Nanobody variants against the Melbournevirus histone doublet miniH2B-H2A

Target, miniH2B-H2A: MDRVGKYGLFIKRISPKDADITKESLETVNNMLVFLAEKLTKQANIIIDQKTLRHDAFLWLLTDIQGELGKHSQDFANSVLYGEKELVFPTKRTENLMRKNTCLRISQSAVKTLTAILEYFCGQIMEASFSQAKKSKRKRIRPIDIEAAISQDKELHSMFGKGVISGR

Starting nanobody binder, numbered sequentially like the target: EVQLVESGGGLVQPGGSLTLSCAASGFTFSSYFMAWYRQAPGKKRELVAGIGSAGRTAYMDSVKGRFTISRDNAKNSVYLQMNSLRAEDTAVYYCAAGLLSLDSNVLYWGQGTLVTVSS

A model of the two together, with the target as the first chain:
């Protein structure tokens, strides 16, 4: 499972129970999550005039994401921070991505928060992609289902419609 | 030319209230993340409260429940209502405007307004 990027096994774990997923689709979703982690870390570095990235930087970035995706990702991240919910996604992989994208010190609360954001977005991508597969009477998610999910969901399209999904 | 002009600072007793205002011009206000930062003497500048273009808010832990950020896109203005003020809230408060995208990471600053919380 680790052979499919940083999050491959964990993408499968949070996917809908009935869903199956191709290796190429795991790679696509993993690349989308890596893109988001790197983008948010770089933006957090710009808005923080301090020595340490903390969770608040990422919560503030979520205030600018439109619609239900922004609201619910912030709610989930807060739930993880206050111990009300547990992460499925690994914090170590996220921390490694963050270190490559900032020279600031990184708090564990920042790692937890960014990991929660990635996990929530992944859940939304997988649910939307599975819905697309089901329209074609399939239980196996393919890259074309991910592309369709991104194209038809305005919030996902605004986040991922450029540069992450190649071939279209 | 981008301008952010803060007002409303002053001297206030502990437990008192102040409302800070920031008037913005020179950019499409409704598209920008707006924020209040503060800098106390001898400390680094810290982000106090932010409000996104969609109106969602976030606060630093020490002000949550006491401070409220809001925006009025019709007036190109952002506000910080500060209640139950404490001595540790003493700082210069700065309005900031950010446009964060794949192609641009821009943050503009105002000149600041001083808030002093003292007996």
């Amino acid at each position: 499972m680790d052979r499919v990027g940083k999050y491959g096994l964990f993408i499968k774990r949070i996917s809908p129970k009935d869903a199956d997923i191709t290796k190429e689709s795991l790679e696509t979703v993993n690349n989308m999550l890596v893109f988001l982690a790197e983008k948010l870390t770089k933006q957090a570095n710009i808005i923080i005039d301090q020595k340490t990235l903390r969770h608040d930087a990422f919560l503030w970035l979520l205030t600018d994401i439109q619609g239900e995706l922004g609201k619910h990702s912030q709610d989930f991240a807060n739930s993880v921070l206050y111990g009300e919910k547990e992460l499925v996604f690994p914090t170590k992989r996220t921390e490694n991505l963050m270190r490559k994208n900032t020279c600031l010190r990184i708090s564990q609360s920042a790692v937890k928060t960014l990991t929660a954001i990635l996990e929530y977005f992944c859940g939304q991508i997988m649910e939307a992609s599975f819905s697309q597969a089901k329209k074609s009477k399939r239980k196996r998610i393919r890259p074309i289902d991910i592309e369709a999910a991104i194209s038809q969901d305005k919030e996902l399209h605004s986040m991922f419609g450029k540069g992450v999904i190649s071939g279209r | 030319e981008v301008q952010l002009v803060e007002s409303g600072g002053g001297l206030v007793q502990p437990g008192g209230s102040l409302t800070l205002s920031c008037a913005a011009s020179g950019f499409t206000f409704s598209s920008y993340f707006m924020a209040w930062y503060r800098q106390a003497p001898g400390k680094k500048r810290e982000l106090v409260a932010g409000i996104g273009s969609a109106g969602r808010t976030a606060y630093m832990d020490s002000v949550k429940g006491r401070f409220t950020i809001s925006r009025d896109n019709a007036k190109n203005s952002v506000y910080l209502q500060m209640n139950s003020l404490r001595a540790e809230d003493t700082a210069v408060y700065y309005c900031a405007a950010g446009l964060l995208s794949l192609d641009s990471n821009v943050l503009y600053w105002g000149q600041g307004t001083l808030v002093t919380v003292s007996s």

All structures and outcomes are computed rather than measured, with each effect drawn from a comparison of predicted interfaces.

Round 1. For p.Ala54Ser + p.Leu100Tyr, in the binder's CDR2 and CDR3, the predicted call is reduced binding relative to the starting design. Neither design has a reliably placed binder, so contacts cannot explain the difference. The starting design remains the template, the best design so far and the basis for further changes.

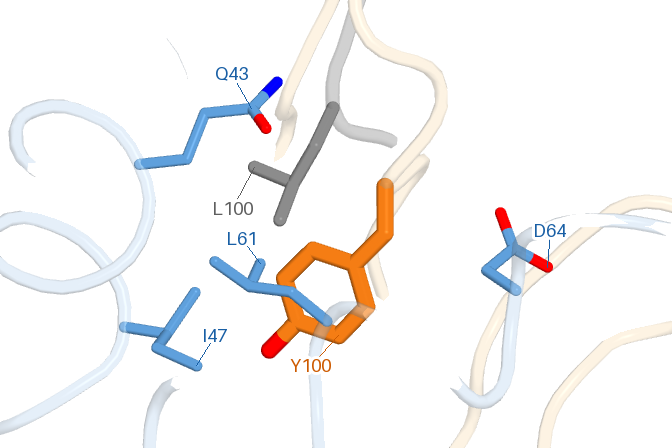
Binder change p.Leu100Tyr is shown with the old side chain in gray, the new one in orange, and target Gln43, Ile47, Leu61 and Asp64 in blue. Here and below, any dashes link polar atoms that lie close in one sampled model; some don't hold up in repeat predictions, and the text doesn't count them.

Round 2. After p.Phe33Met + p.Ala54Gly, the modelled interface is far more stable, and a well-defined pose emerges. Met33 in CDR1 rests against target Trp60, Leu61 and Asp64, while Gly54 in CDR2 only grazes target Gln66. Flexible methionine may fit this surface better than a rigid ring, and glycine may free the CDR2 backbone, but their contributions cannot be separated. Both changes enter the template.

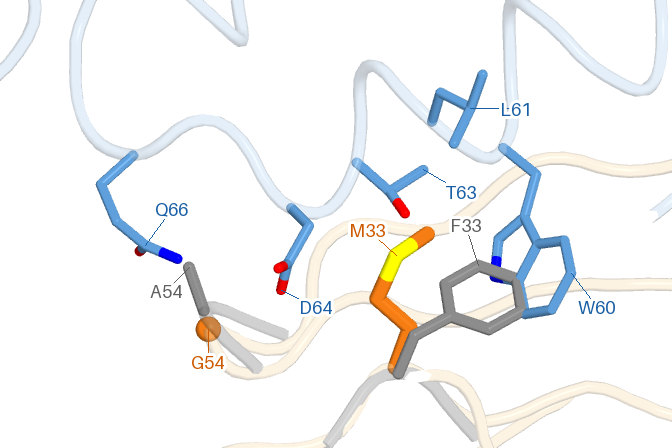
Changes p.Phe33Met + p.Ala54Gly are shown with target Trp60, Leu61, Thr63, Asp64 and Gln66.

Round 3. With p.Met33Trp + p.Ala58Leu, predicted binding deteriorates sharply relative to the template. Beforehand, binder Met33 lies against target Trp60, Leu61 and Asp64, and Ala58 in CDR2 against target Leu59. Afterwards, the binder cannot be placed with confidence. Both replacements are larger, suggesting that at least one site lacks room for the added bulk. The template is kept.

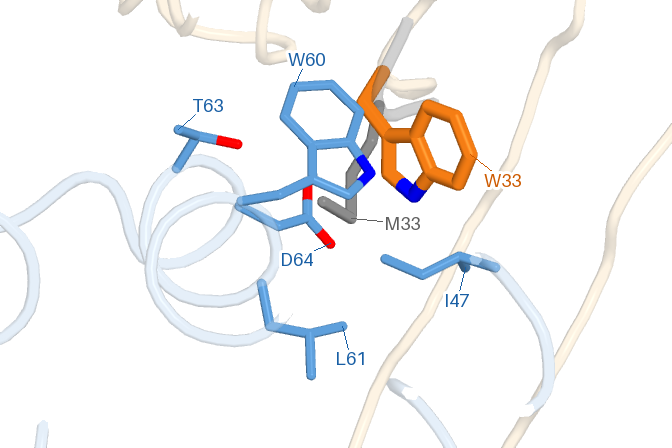
Change p.Met33Trp is shown with target Trp60, Leu61 and Asp64.

Round 4. Once p.Ser53Thr + p.Ser104Gly is made, the binder is expected to grip the target more loosely than the template does. Thr53 in CDR2 keeps serine's hydrogen bonds to target Asp64 and Gln66, and CDR3 position 104 has no consistent contact in either form. Elsewhere, binder Leu100 and Ser101 lose backbone hydrogen bonds to target Gln43 and Lys39, respectively, and Leu100 leaves target Leu61. Glycine may loosen CDR3, although its effect is not isolated. The pair is dropped.

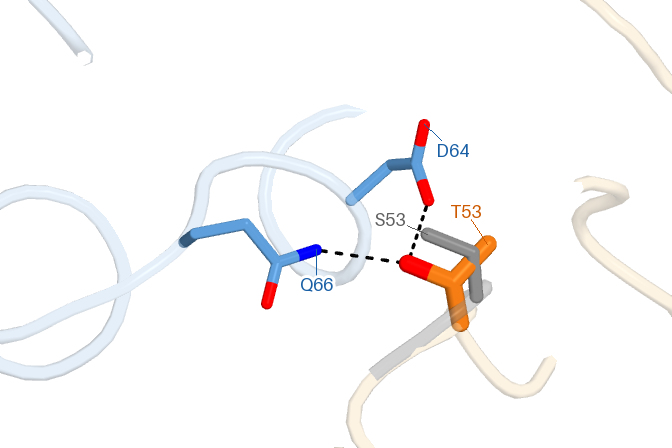
Change p.Ser53Thr is shown with target Asp64 and Gln66.

Round 5. For p.Met34Val + p.Arg56Ser, the prediction is reduced binding. CDR1 position 34 keeps its backbone hydrogen bond to target Trp60. In the template, Arg56 in CDR2 hydrogen-bonds to target Gln74 and the backbone of Leu62 and Ile65, and lies along target Thr63, Gly70 and Lys71. Serine retains only the Thr63 contact. Its short reach plausibly contributes to the decline, which comes despite new binder contacts with target Asp49 and Gln50. The template stands.

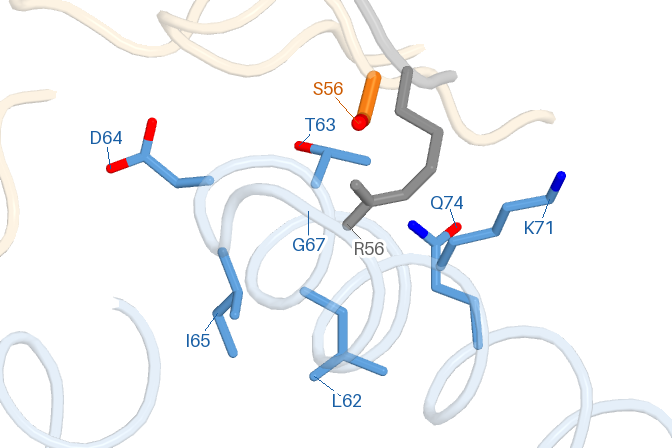
Change p.Arg56Ser is shown with target Leu62, Thr63, Ile65, Lys71 and Gln74.

Round 6. After p.Arg56Gln + p.Asn105Leu, the computed interface is far less stable. Binder Gln56 still reaches target Thr63, Lys71 and Gln74 but, like serine, lacks arginine's hydrogen bonds to the target backbone. In CDR3, Leu105 gives up asparagine's hydrogen bond to target Lys39 and touches target Ile47 as well as Ile46. Together with round 5, this suggests that arginine's length and hydrogen-bond donors matter, though neither round changes it alone. Both changes are discarded.

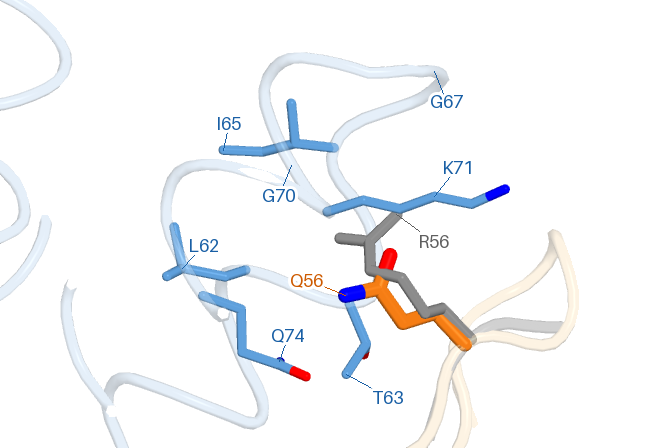
Change p.Arg56Gln is shown with target Leu62, Thr63, Ile65, Lys71 and Gln74.

Round 7. With p.Ser101Tyr + p.Leu102Gly, both in CDR3, modelled binding deteriorates. Tyr101 exchanges serine's backbone hydrogen bond to target Lys39 for a hydrogen bond to target Glu155 and packing against Ser158 and Met159. Binder Gly102 loses leucine's contacts with target Phe35 and Lys39 and merely brushes Gln43. Binder Asn105 also loses its bond to Lys39, so the new contacts apparently fail to repay those given up. The template is unchanged.

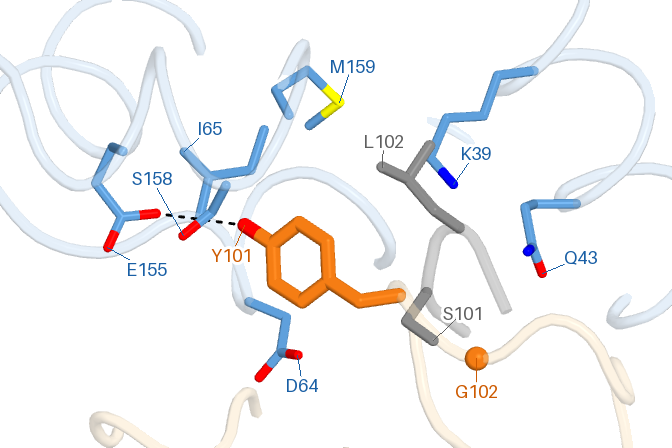
Changes p.Ser101Tyr + p.Leu102Gly are shown with target Lys39, Gln43, Glu155, Ser158 and Met159.

Round 8. Once p.Ser53Thr + p.Asn105Val is made, the binder is predicted to grip more tightly. Binder Asn105 hydrogen-bonds to target Lys39 and touches Ile46, whereas Val105 nestles against target Gln43, Ile46 and Ile47. A compact nonpolar side chain plausibly suits these isoleucines. Binder Thr53 keeps the bond to target Gln66 but loses those to Asp64, and framework Leu47 gains a backbone hydrogen bond to target Arg54. Thr53 also appears in round 4, which hints at valine as the helpful change without establishing it. Both are carried forward.

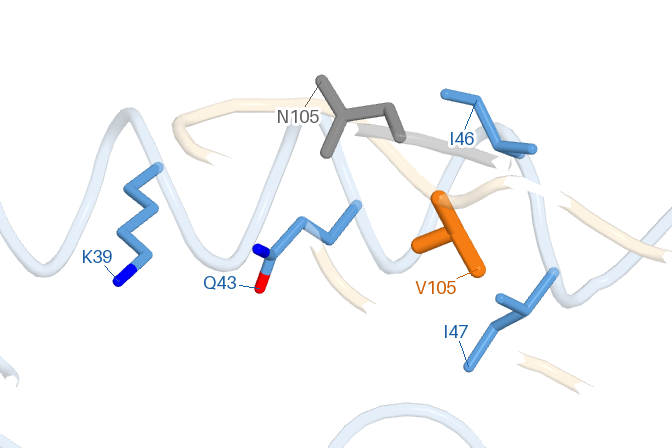
Change p.Asn105Val is shown with target Lys39, Gln43, Ile46 and Ile47.

Round 9. For p.Gly98Ala + p.Asp103Pro, both in CDR3, the predicted call is essentially unchanged binding. Ala98 reaches target Trp60, where glycine has no lasting contact. Binder Pro103 still touches target Lys42 but, being uncharged, loses aspartate's salt bridge to it. Gain and loss may cancel, or both may be small. The template is retained.

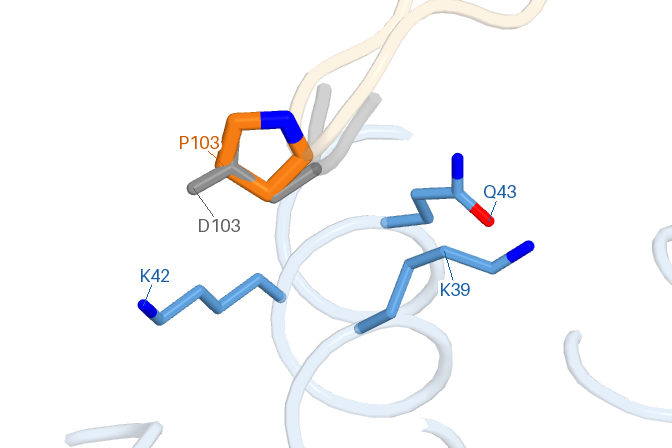
Change p.Asp103Pro is shown with target Lys39, Lys42 and Gln43.

Round 10. After p.Met33Ser + p.Ser101Thr, the modelled interface is less stable. Binder Ser33 stays against target Trp60 and replaces methionine's packing against Asp64 with a hydrogen bond. Binder Thr101 only skims target Gln43, losing the backbone hydrogen bond that serine makes there in this template. The salt bridge between binder Asp103 and target Lys42 also disappears. The new polar contact seems insufficient to offset these losses, and neither change is kept.

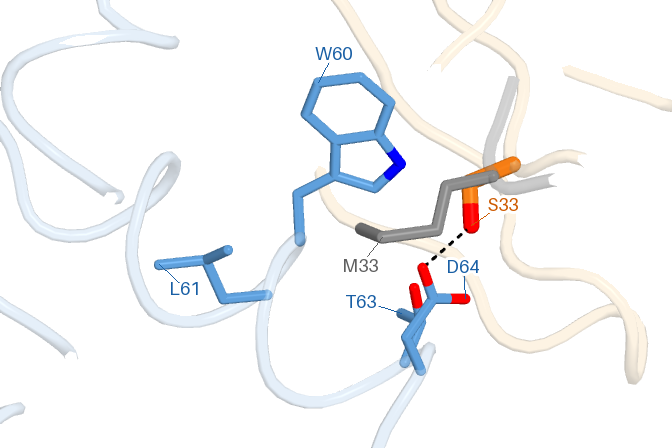
Change p.Met33Ser is shown with target Trp60, Leu61, Thr63 and Asp64.

Round 11. With p.Gly98Ala + p.Leu102Gly, predicted binding improves slightly. Binder Ala98 again adds contact with target Trp60. Binder Leu102 has only glancing contacts with target Phe35, Lys39 and Gln43 in this template, so removing its side chain probably costs less than in round 7. Gly102 forms a backbone hydrogen bond to target Gln43 as binder Ser101 loses its own. The small gain cannot be assigned to either change alone, and both join the template.

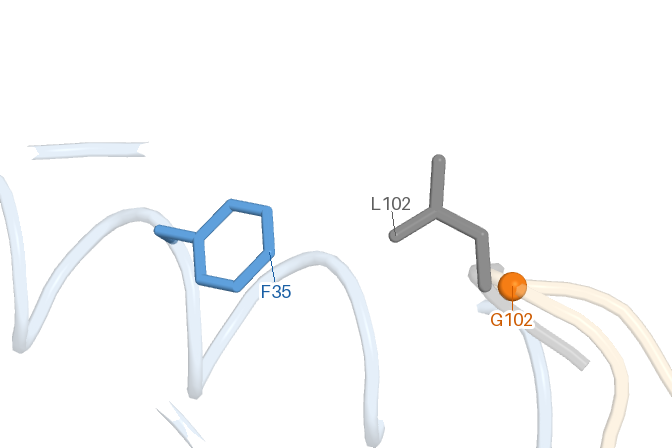
Change p.Leu102Gly is shown with target Phe35.

Round 12. Once p.Leu100Pro + p.Ser104Gly is made, the binder is expected to grip far more loosely. In the template, binder Leu100 sits against target Gln43, Leu61 and Asp64, while binder Ser104 lightly touches target Gln43 and Ile46. The variant has no dependable pose. Proline restricts the backbone and glycine frees it, so the pair may reshape CDR3 as well as remove leucine's packing. The template stays.

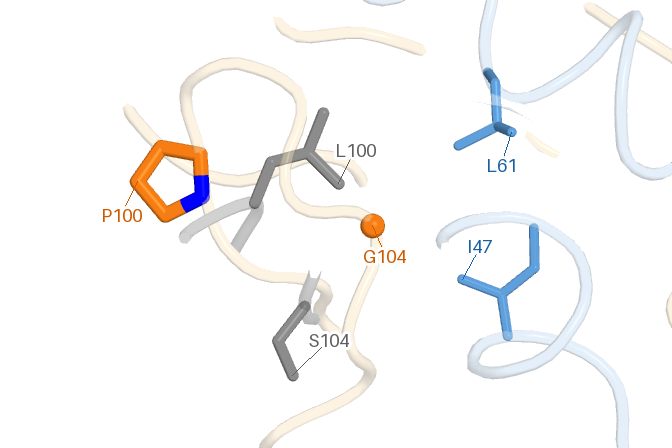
Changes p.Leu100Pro + p.Ser104Gly are shown with target Ile47 and Leu61, the old binder overlaid on the new pose.

Round 13. For p.Met33Pro + p.Val105Asn, the prediction is greatly reduced binding. Binder Pro33 keeps methionine's contacts with target Trp60 and Asp64, while binder Asn105 retains target Ile46 but loses Gln43 and Ile47. Binder Ala58 and Leu100 also part from target Trp60 and Leu61, respectively, and framework Lys44 approaches the like-charged target Lys51. Earlier templates tolerate Asn105, so distortion of CDR1 by proline may contribute to a drop this large. Neither change is adopted.

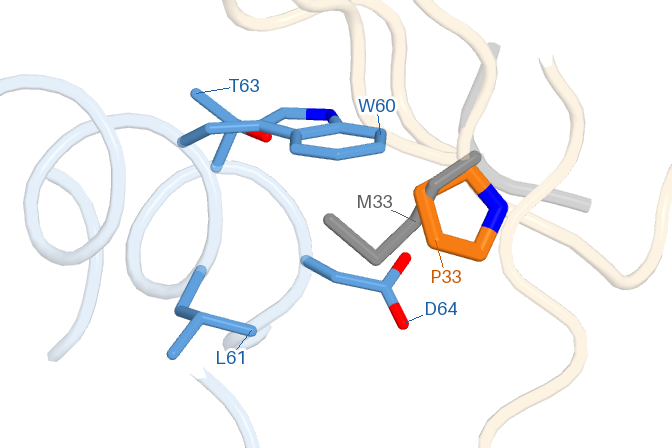
Change p.Met33Pro is shown with target Trp60, Leu61, Thr63 and Asp64.

Round 14. After p.Met33Ser + p.Ser104Arg, the computed interface is less stable. Binder Ser33 again touches target Trp60 and trades packing against Asp64 for a hydrogen bond. Binder Arg104 only grazes target Gln43 and loses serine's faint contact with Ile46. Both variants carrying Ser33 fare worse, suggesting that methionine's nonpolar bulk is worth more here than the hydrogen bond. The template is kept.

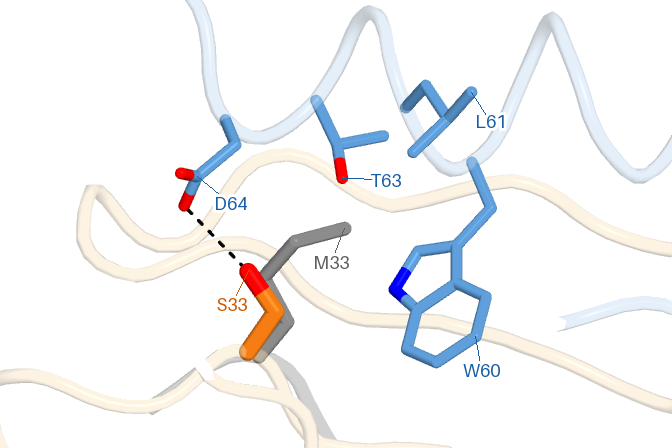
Change p.Met33Ser is shown beside target Trp60, Leu61, Thr63 and Asp64.

The best design overall comes from round 11 and carries p.Phe33Met + p.Ser53Thr + p.Ala54Gly + p.Gly98Ala + p.Leu102Gly + p.Asn105Val. Its interface is confidently modelled, and its predicted binding is far better than that of the starting design.

Final binder: EVQLVESGGGLVQPGGSLTLSCAASGFTFSSYMMAWYRQAPGKKRELVAGIGTGGRTAYMDSVKGRFTISRDNAKNSVYLQMNSLRAEDTAVYYCAAALLSGDSVVLYWGQGTLVTVSS

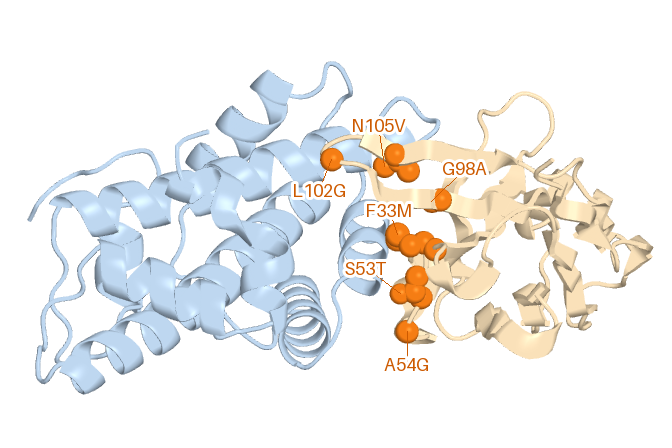
The whole final complex is shown with the target in pale blue, the binder in pale orange, and side chains that differ from the start as orange spheres.

Against this target, the predictions favor small to medium nonpolar side chains on the helical surface around target Trp60 and Leu61, supplied by binder Met33, Ala35, Ala58, Ala98 and Leu100. They also favor nonpolar cover for target Ile46 and Ile47, provided by binder Val105 with Leu107 alongside. The preferred polar contacts include a long hydrogen-bond donor, binder Arg56, reaching target Gln74 and the backbone of Leu62, Ile65 and Gly70, and an acidic residue, binder Asp103, facing target Lys42. The unchanged framework adds salt bridges from Arg45 to target Asp49 and from Glu46 to target Arg54.

The predictions disfavor variants with an aromatic residue, serine or proline at binder position 33, a shorter side chain at 56, leucine at 58, proline or tyrosine at 100, or the tested replacements of Ser101 and Ser104. Because every round pairs two changes, these preferences for individual positions remain inferences.